User: The target is the cytochrome b5 heme-binding domain of human neudesin: VRLFTEEELARYGGEEEDQPIYLAVKGVVFDVTSGKEFYGRGAPYNALTGKDSTRGVAKMSLDPADLTHDTTGLTAKELEALDEVF

The starting binder is a nanobody: QVQLQESGGGLVQPGGSLRLSCAASGFFTLLDSLSWVRQAPGEGREWVSSISGDGKVTYYADSVKGRFTIARDNVKNTLYLLMDSLKSDDTAVYYCAKSRLLSRSLDDVKYWGQGTQVTVSS

The two are predicted to dock like this:
């Protein structure tokens, strides 16, 4: 198991073409490089990358306030949906 | 458990149209995608089209751009493929697929449907 600090993870937000692209959900890092047309620099879901985006993933939201690991106030459906990521 | 059920396949003449449906169960996140993947006789599986869990991002293979439209009904959890200007080369079994990531890798497909046959015959 490879552990990333918040600072280390931030390096993998798709800004550099020769680097992998990572995002985290519930503290687990996913390699999304094969989906760079969706996650890469300038792509629709790039905002999720380089950080733990649990809240935004669960809420289907790219609002800056939702680009965080904080699950406070998530509905039961939203919390259940997060389990499908794994 | 997610279940995927395709329908709408059939026999159609070249230049004709079909609408495929995929009834899906379960919950979705922004990371999920629904896709149509087809397999012609004697061929490998070919990625046809994908749509993100929120319905806002789509992908089309070059071979179907301008002819096929992917759409999703979020209320019914139903995926559609509207196929226009069909050619004999479109003959295949069409599978609905759910991937846990927005990707076109078979390794990321978590669930497959049973497939529906589309035959374009002159």
């Amino acid at each position: 198991v490879r552990l990333f600090t918040e600072e280390e993870l931030a390096r993998y937000g798709g800004e550099e073409e020769d680097q992998p692209i990572y995002l985290a959900v519930k503290g687990v890092v996913f390699d999304v490089t094969s989906g760079k047309e969706f996650y890469g620099r300038g792509a629709p879901y790039n905002a999720l990358t380089g950080k733990d985006s649990t809240r935004g993933v669960a809420k289907m939201s790219l609002d800056p306030a939702d680009l965080t690991h904080d699950t406070t106030g998530l509905t039961a459906k939203e919390l259940e949906a997060l389990d499908e990521v794994f | 458990q997610v279940q995927l059920q395709e329908s709408g396949g059939g026999l159609v003449q070249p230049g004709g149209s079909l609408r495929l449906s995929c009834a899906a169960s379960g919950f979705f996140t922004l990371l999920d995608s629904l896709s149509w993947v087809r397999q012609a006789p004697g061929e490998g599986r070919e990625w046809v089209s994908s749509i993100s869990g929120d319905g806002k991002v789509t992908y089309y293979a070059d071979s179907v751009k301008g002819r096929f439209t992917i759409a999703r009904d979020n209320v019914k959890n139903t995926l559609y493929l509207l196929m226009d200007s069909l050619k004999s080369d479109d003959t295949a079994v069409y599978y609905c697929a759910k991937s846990r990531l927005l990707s076109r890798s078979l390794d990321d497909v978590k669930y497959w449907g049973q497939g529906t046959q589309v035959t374009v015959s002159s």

Where do they meet?

Expert: The binder's CDR1 loop lies against a largely hydrophobic patch that includes target Leu48, Val57, Met60 and Leu62, and reaches the helix around Ala81. CDR2 and CDR3 meet target Phe38 and Tyr45, and CDR3 forms salt bridges with target Glu37 and Glu84. Numbering is sequential along each chain, with no antibody scheme. All structures and effects here come from comparing computed models, not from measurements.

User: How does T29N in CDR1 rate: helpful, harmful or neutral?

Expert: It is predicted to help. Binder Thr29 rests against target Val57, Ala81 and Val85. Asparagine gives up Val85 but hydrogen-bonds to the Ala81 backbone, which may explain the gain. Target Tyr45 also trades a hydrogen bond with binder Ser52 for one with the backbone of binder Leu30. This variant becomes the parent sequence, on which the next is built.

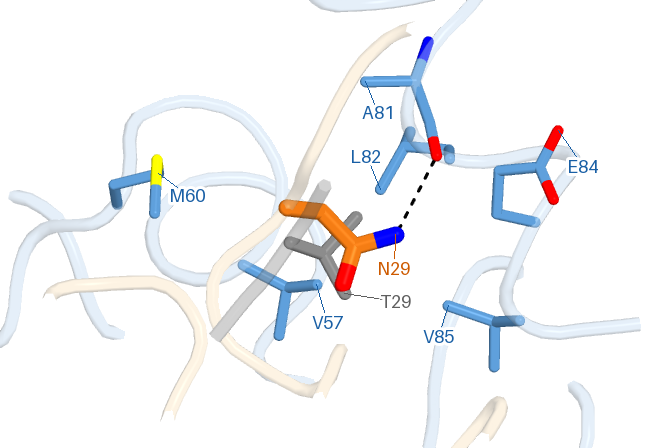
T29N beside target Val57, Ala81 and Val85, with the old side chain gray, the new one orange and target residues blue. Here and below, any dashes link polar atoms that lie close in one sampled model; a bond that most other predictions lack is treated as absent in the text.

User: Is binding better after V57L in the binder's CDR2?

Expert: No, it is predicted to be about the same. Binder Val57 touches target Phe38 and Pro44, whereas leucine touches Pro44 and Tyr45. Exchanging one aromatic neighbor for another seems an even trade, and the parent sequence keeps valine.

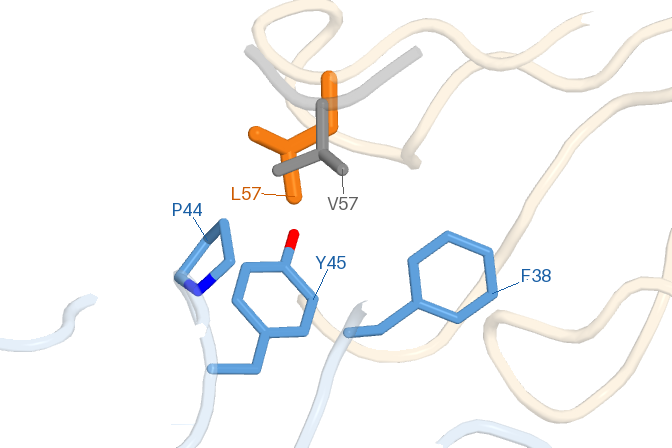
Binder replacement V57L with target Phe38, Pro44 and Tyr45.

User: Should the L102F variant, in CDR3, bind worse than the parent sequence?

Expert: Yes, it is expected to bind worse. Like binder Leu102, phenylalanine contacts target Phe38 and Tyr45 and makes a backbone hydrogen bond to Tyr39, so its own contacts don't explain the drop. The larger ring may disturb its neighbors, since binder Val57 shifts from target Phe38 to Tyr45. Leucine stays.

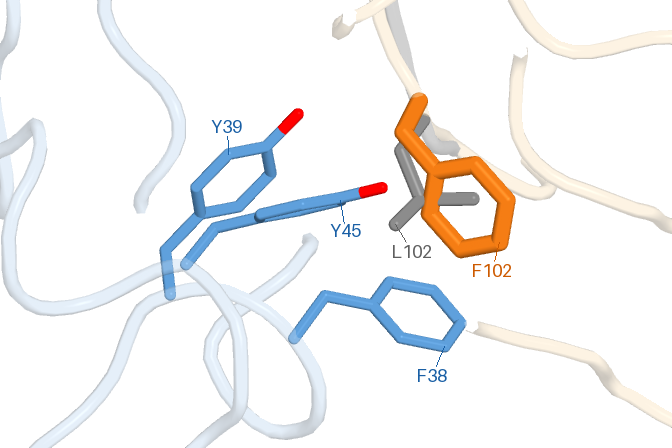
L102F with target Phe38, Tyr39 and Tyr45.

User: Does R100V in CDR3 leave binding unchanged?

Expert: No, predicted binding goes down. Both arginine and valine touch target Val85. Elsewhere, despite some new contacts, binder Phe27 loses target Glu80 and Ala81, and binder Leu102 loses its hydrogen bond to target Tyr39. The cost may therefore be indirect, and arginine is retained.

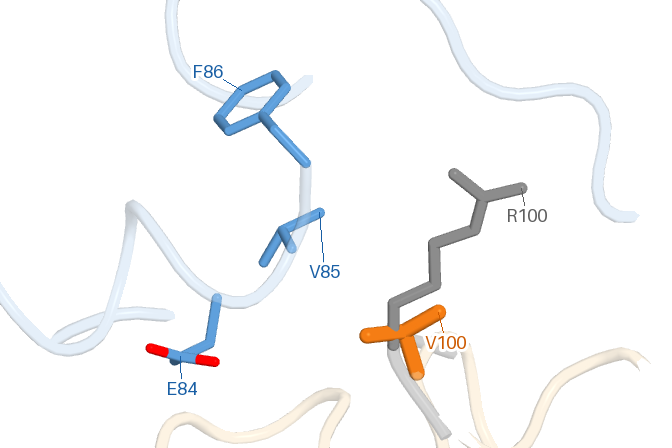
R100V near target Glu84, Val85 and Phe86.

User: Does K56R in CDR2 help, hurt or make no difference?

Expert: It helps, by prediction. Binder Lys56 has no lasting contact with the target, while arginine reaches target Tyr45 and Leu62. The charge is the same, so the benefit plausibly comes from arginine's longer reach and flat guanidinium group, which suits an aromatic neighbor. Binder Ser52 also regains its hydrogen bond to Tyr45. K56R joins T29N in the parent sequence.

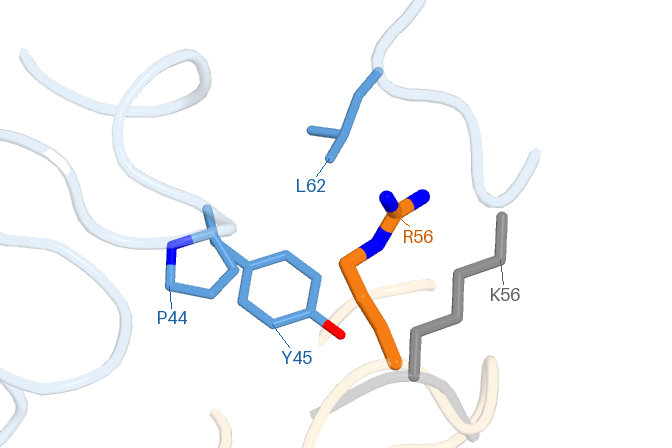
K56R with target Pro44, Tyr45 and Leu62.

User: Is binding better after L30F in CDR1, or not?

Expert: No, it is predicted to be far worse. Binder Leu30 nestles among target Tyr45, Leu48, Val57, Met60 and Leu62, with a backbone-to-backbone hydrogen bond to Val57. Phenylalanine picks up target Ser61 but loses Leu48, Val57 and that bond. The rigid ring probably cannot settle where leucine does, and the replacement is dropped.

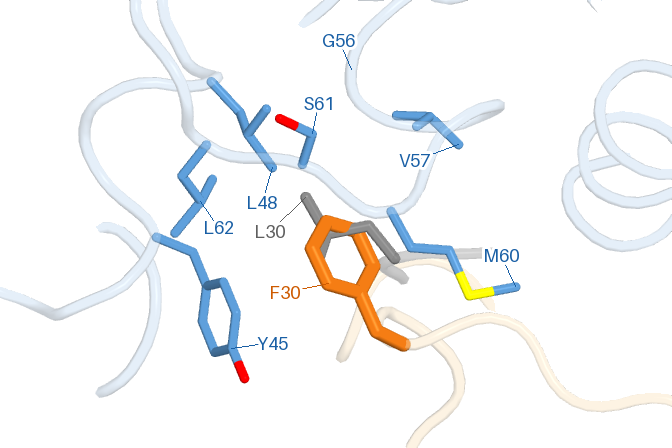
L30F among target Tyr45, Leu48, Val57, Met60, Ser61 and Leu62.

User: Would you expect L102T to bind worse than the parent sequence?

Expert: Yes, the prediction is worse. Binder Leu102 now lies against target Phe38, Tyr39 and Tyr45. Threonine keeps Phe38 and Tyr45 but meets Tyr39 through a hydrogen bond instead. A small polar side chain likely covers these rings less well, so leucine remains.

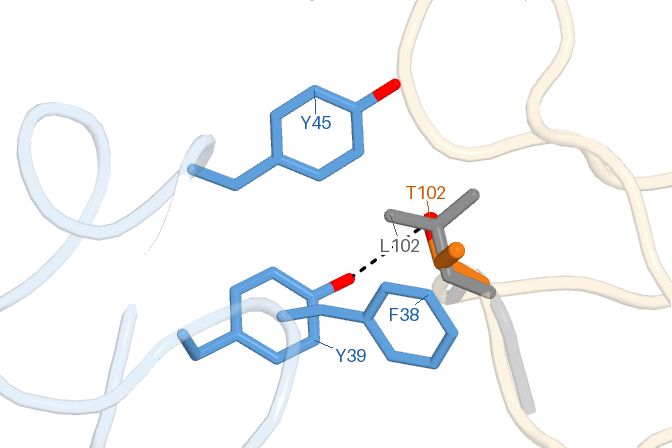
L102T beside target Phe38, Tyr39 and Tyr45.

User: Is binding unchanged by L30Y?

Expert: No, modelled binding falls sharply. Of binder Leu30's five target partners, tyrosine keeps only Met60, and the backbone hydrogen bond to target Val57 disappears. Together with phenylalanine, this suggests that the pocket accommodates aromatic rings poorly. The parent sequence is unchanged.

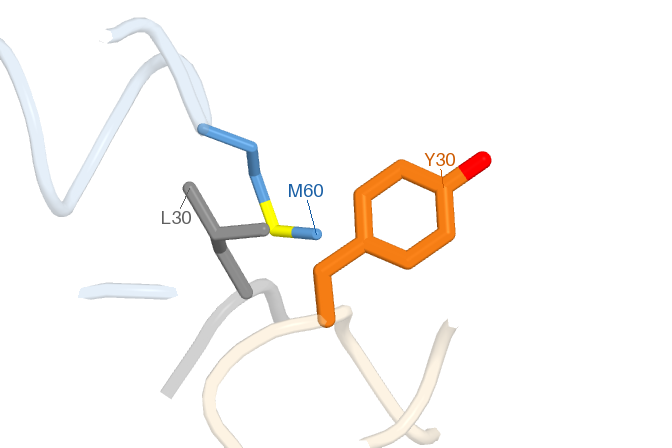
L30Y near target Met60, with the old binder laid onto the new pose.

User: How would you rate L30M: a help, a harm or neutral?

Expert: Neutral, according to the prediction. Methionine preserves all five of leucine's partners and the backbone bond to target Val57, and adds target Ser61. A flexible hydrophobic chain of similar size apparently fits where the rings do not. With no clear gain, binder Leu30 stays.

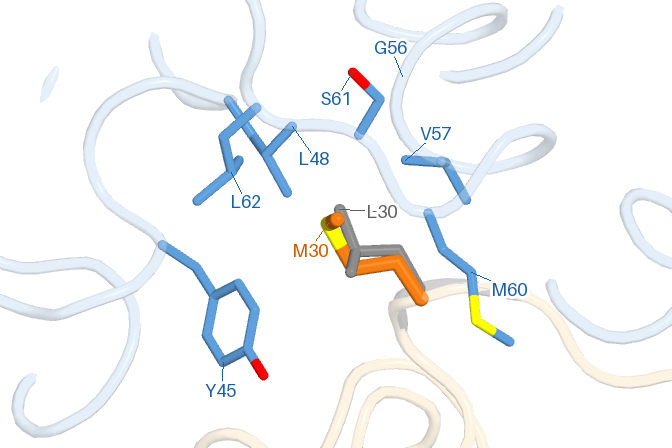
L30M among target Tyr45, Leu48, Val57, Met60, Ser61 and Leu62.

User: Does G53M in CDR2 make binding better?

Expert: No, computed binding is about the same. Binder Gly53 only grazes target Met60, while methionine rests against it. Binder Phe28 loses its own contact with Met60, however, so the two changes may cancel. Glycine is kept.

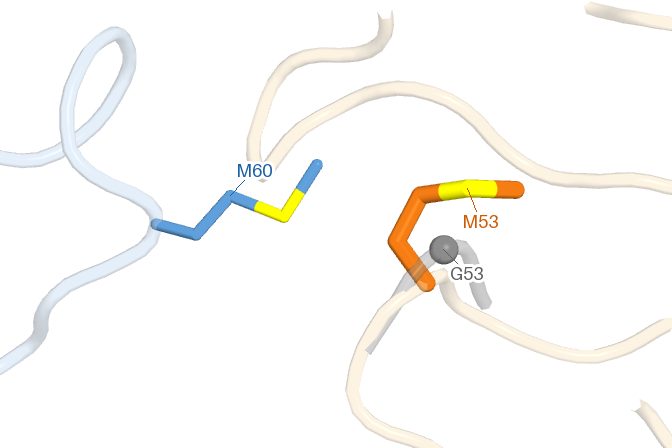
G53M beside target Met60.

User: Should the L102H variant bind worse than the parent sequence?

Expert: No, it is expected to bind about as well. Histidine touches target Phe38, Tyr39 and Tyr45, just as leucine does. Since larger phenylalanine and smaller threonine both fare worse, size may matter more here than strict hydrophobicity. The parent sequence keeps Leu102.

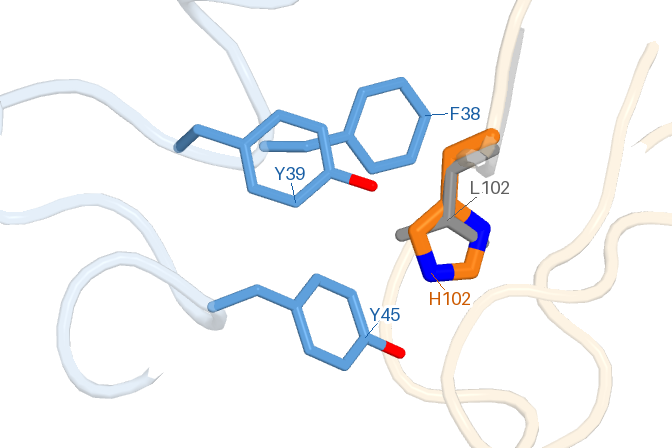
L102H with target Phe38, Tyr39 and Tyr45.

User: Does N29Y leave binding as it is?

Expert: No, predicted binding drops a long way. Binder Asn29 touches target Val57 and Ala81 and bonds to the Ala81 backbone. Tyrosine adds contacts with target Glu84 and Val85, and its hydrogen bond goes to the Glu84 backbone instead. Meanwhile binder Phe27, Phe28 and Leu30 lose target Lys77, Met60 and Leu62, respectively. The bulky ring seems to gain contacts at the expense of its loop, so asparagine stays.

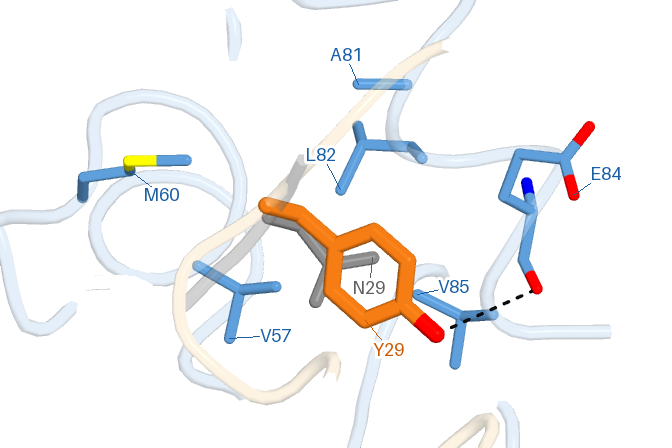
N29Y with target Val57, Ala81, Glu84 and Val85.

User: Is the binder replacement V57M helpful, harmful or neutral?

Expert: It is predicted to help slightly. In the current parent sequence, Val57 touches target Phe38, Pro44 and Tyr45, and methionine touches the same three. Its flexible chain may fit the rings a little more closely, though the contacts don't show why it does better. V57M is carried forward.

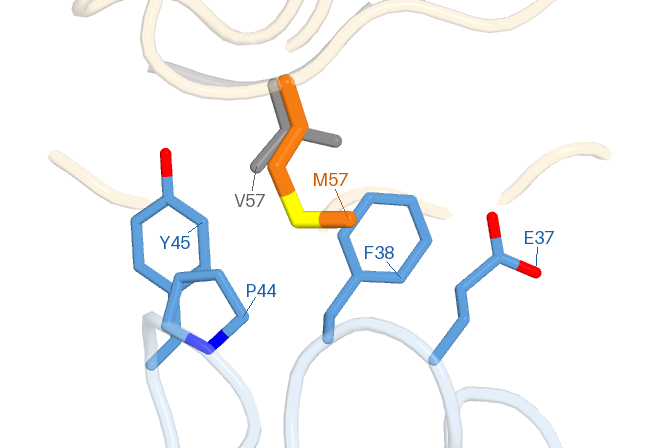
Binder replacement V57M with target Glu37, Phe38, Pro44 and Tyr45.

User: Is binding any better after F28L in CDR1?

Expert: No, it is essentially unchanged in the prediction. Both phenylalanine and leucine touch target Met60, suggesting that this contact needs no ring. Binder Arg56 loses target Pro44 without evident cost. Phe28 stays in the parent sequence.

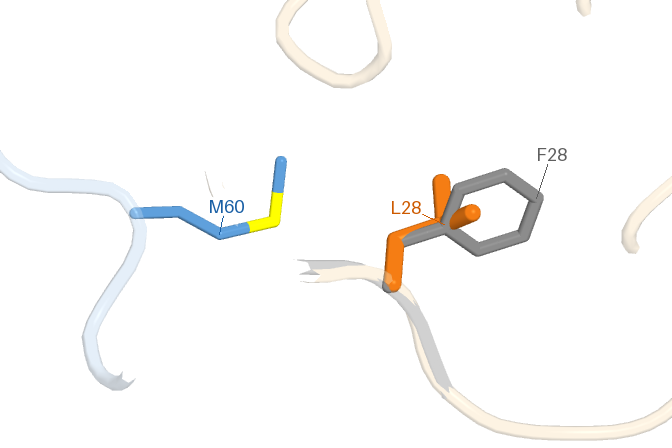
F28L beside target Met60.

User: Which design comes out best overall?

Expert: The one carrying T29N, K56R and V57M. It is predicted to bind far better than the starting nanobody, and its interface is modelled with confidence.

Its sequence is: QVQLQESGGGLVQPGGSLRLSCAASGFFNLLDSLSWVRQAPGEGREWVSSISGDGRMTYYADSVKGRFTIARDNVKNTLYLLMDSLKSDDTAVYYCAKSRLLSRSLDDVKYWGQGTQVTVSS

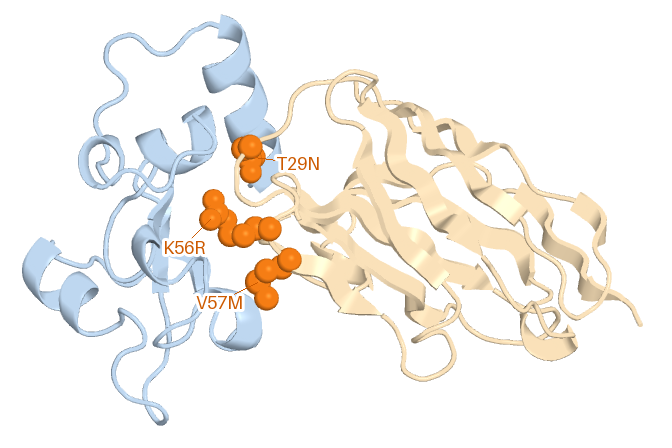
The whole final complex, with the target pale blue, the binder pale orange and the side chains that differ from the start as orange spheres.

User: What does this target want from a binder?

Expert: In CDR1, the predictions favor leucine or methionine at position 30, filling the target's hydrophobic pocket while preserving the backbone bond to target Val57. At binder position 29 they favor asparagine, a compact hydrogen-bonding partner for the backbone of target Ala81.

Around the target's aromatic cluster of Phe38, Tyr39 and Tyr45, they favor arginine at binder position 56, methionine by a small margin at 57, and a medium-sized residue such as leucine or histidine at 102. Binder positions 28 and 53 each tolerate the one replacement tried.

The predictions argue most strongly against phenylalanine or tyrosine at binder position 30 and tyrosine at 29, and also against phenylalanine or threonine at 102 and valine in place of Arg100. Extra contacts at one position are no guarantee of better predicted binding, so judge each replacement by what its neighbors keep as well.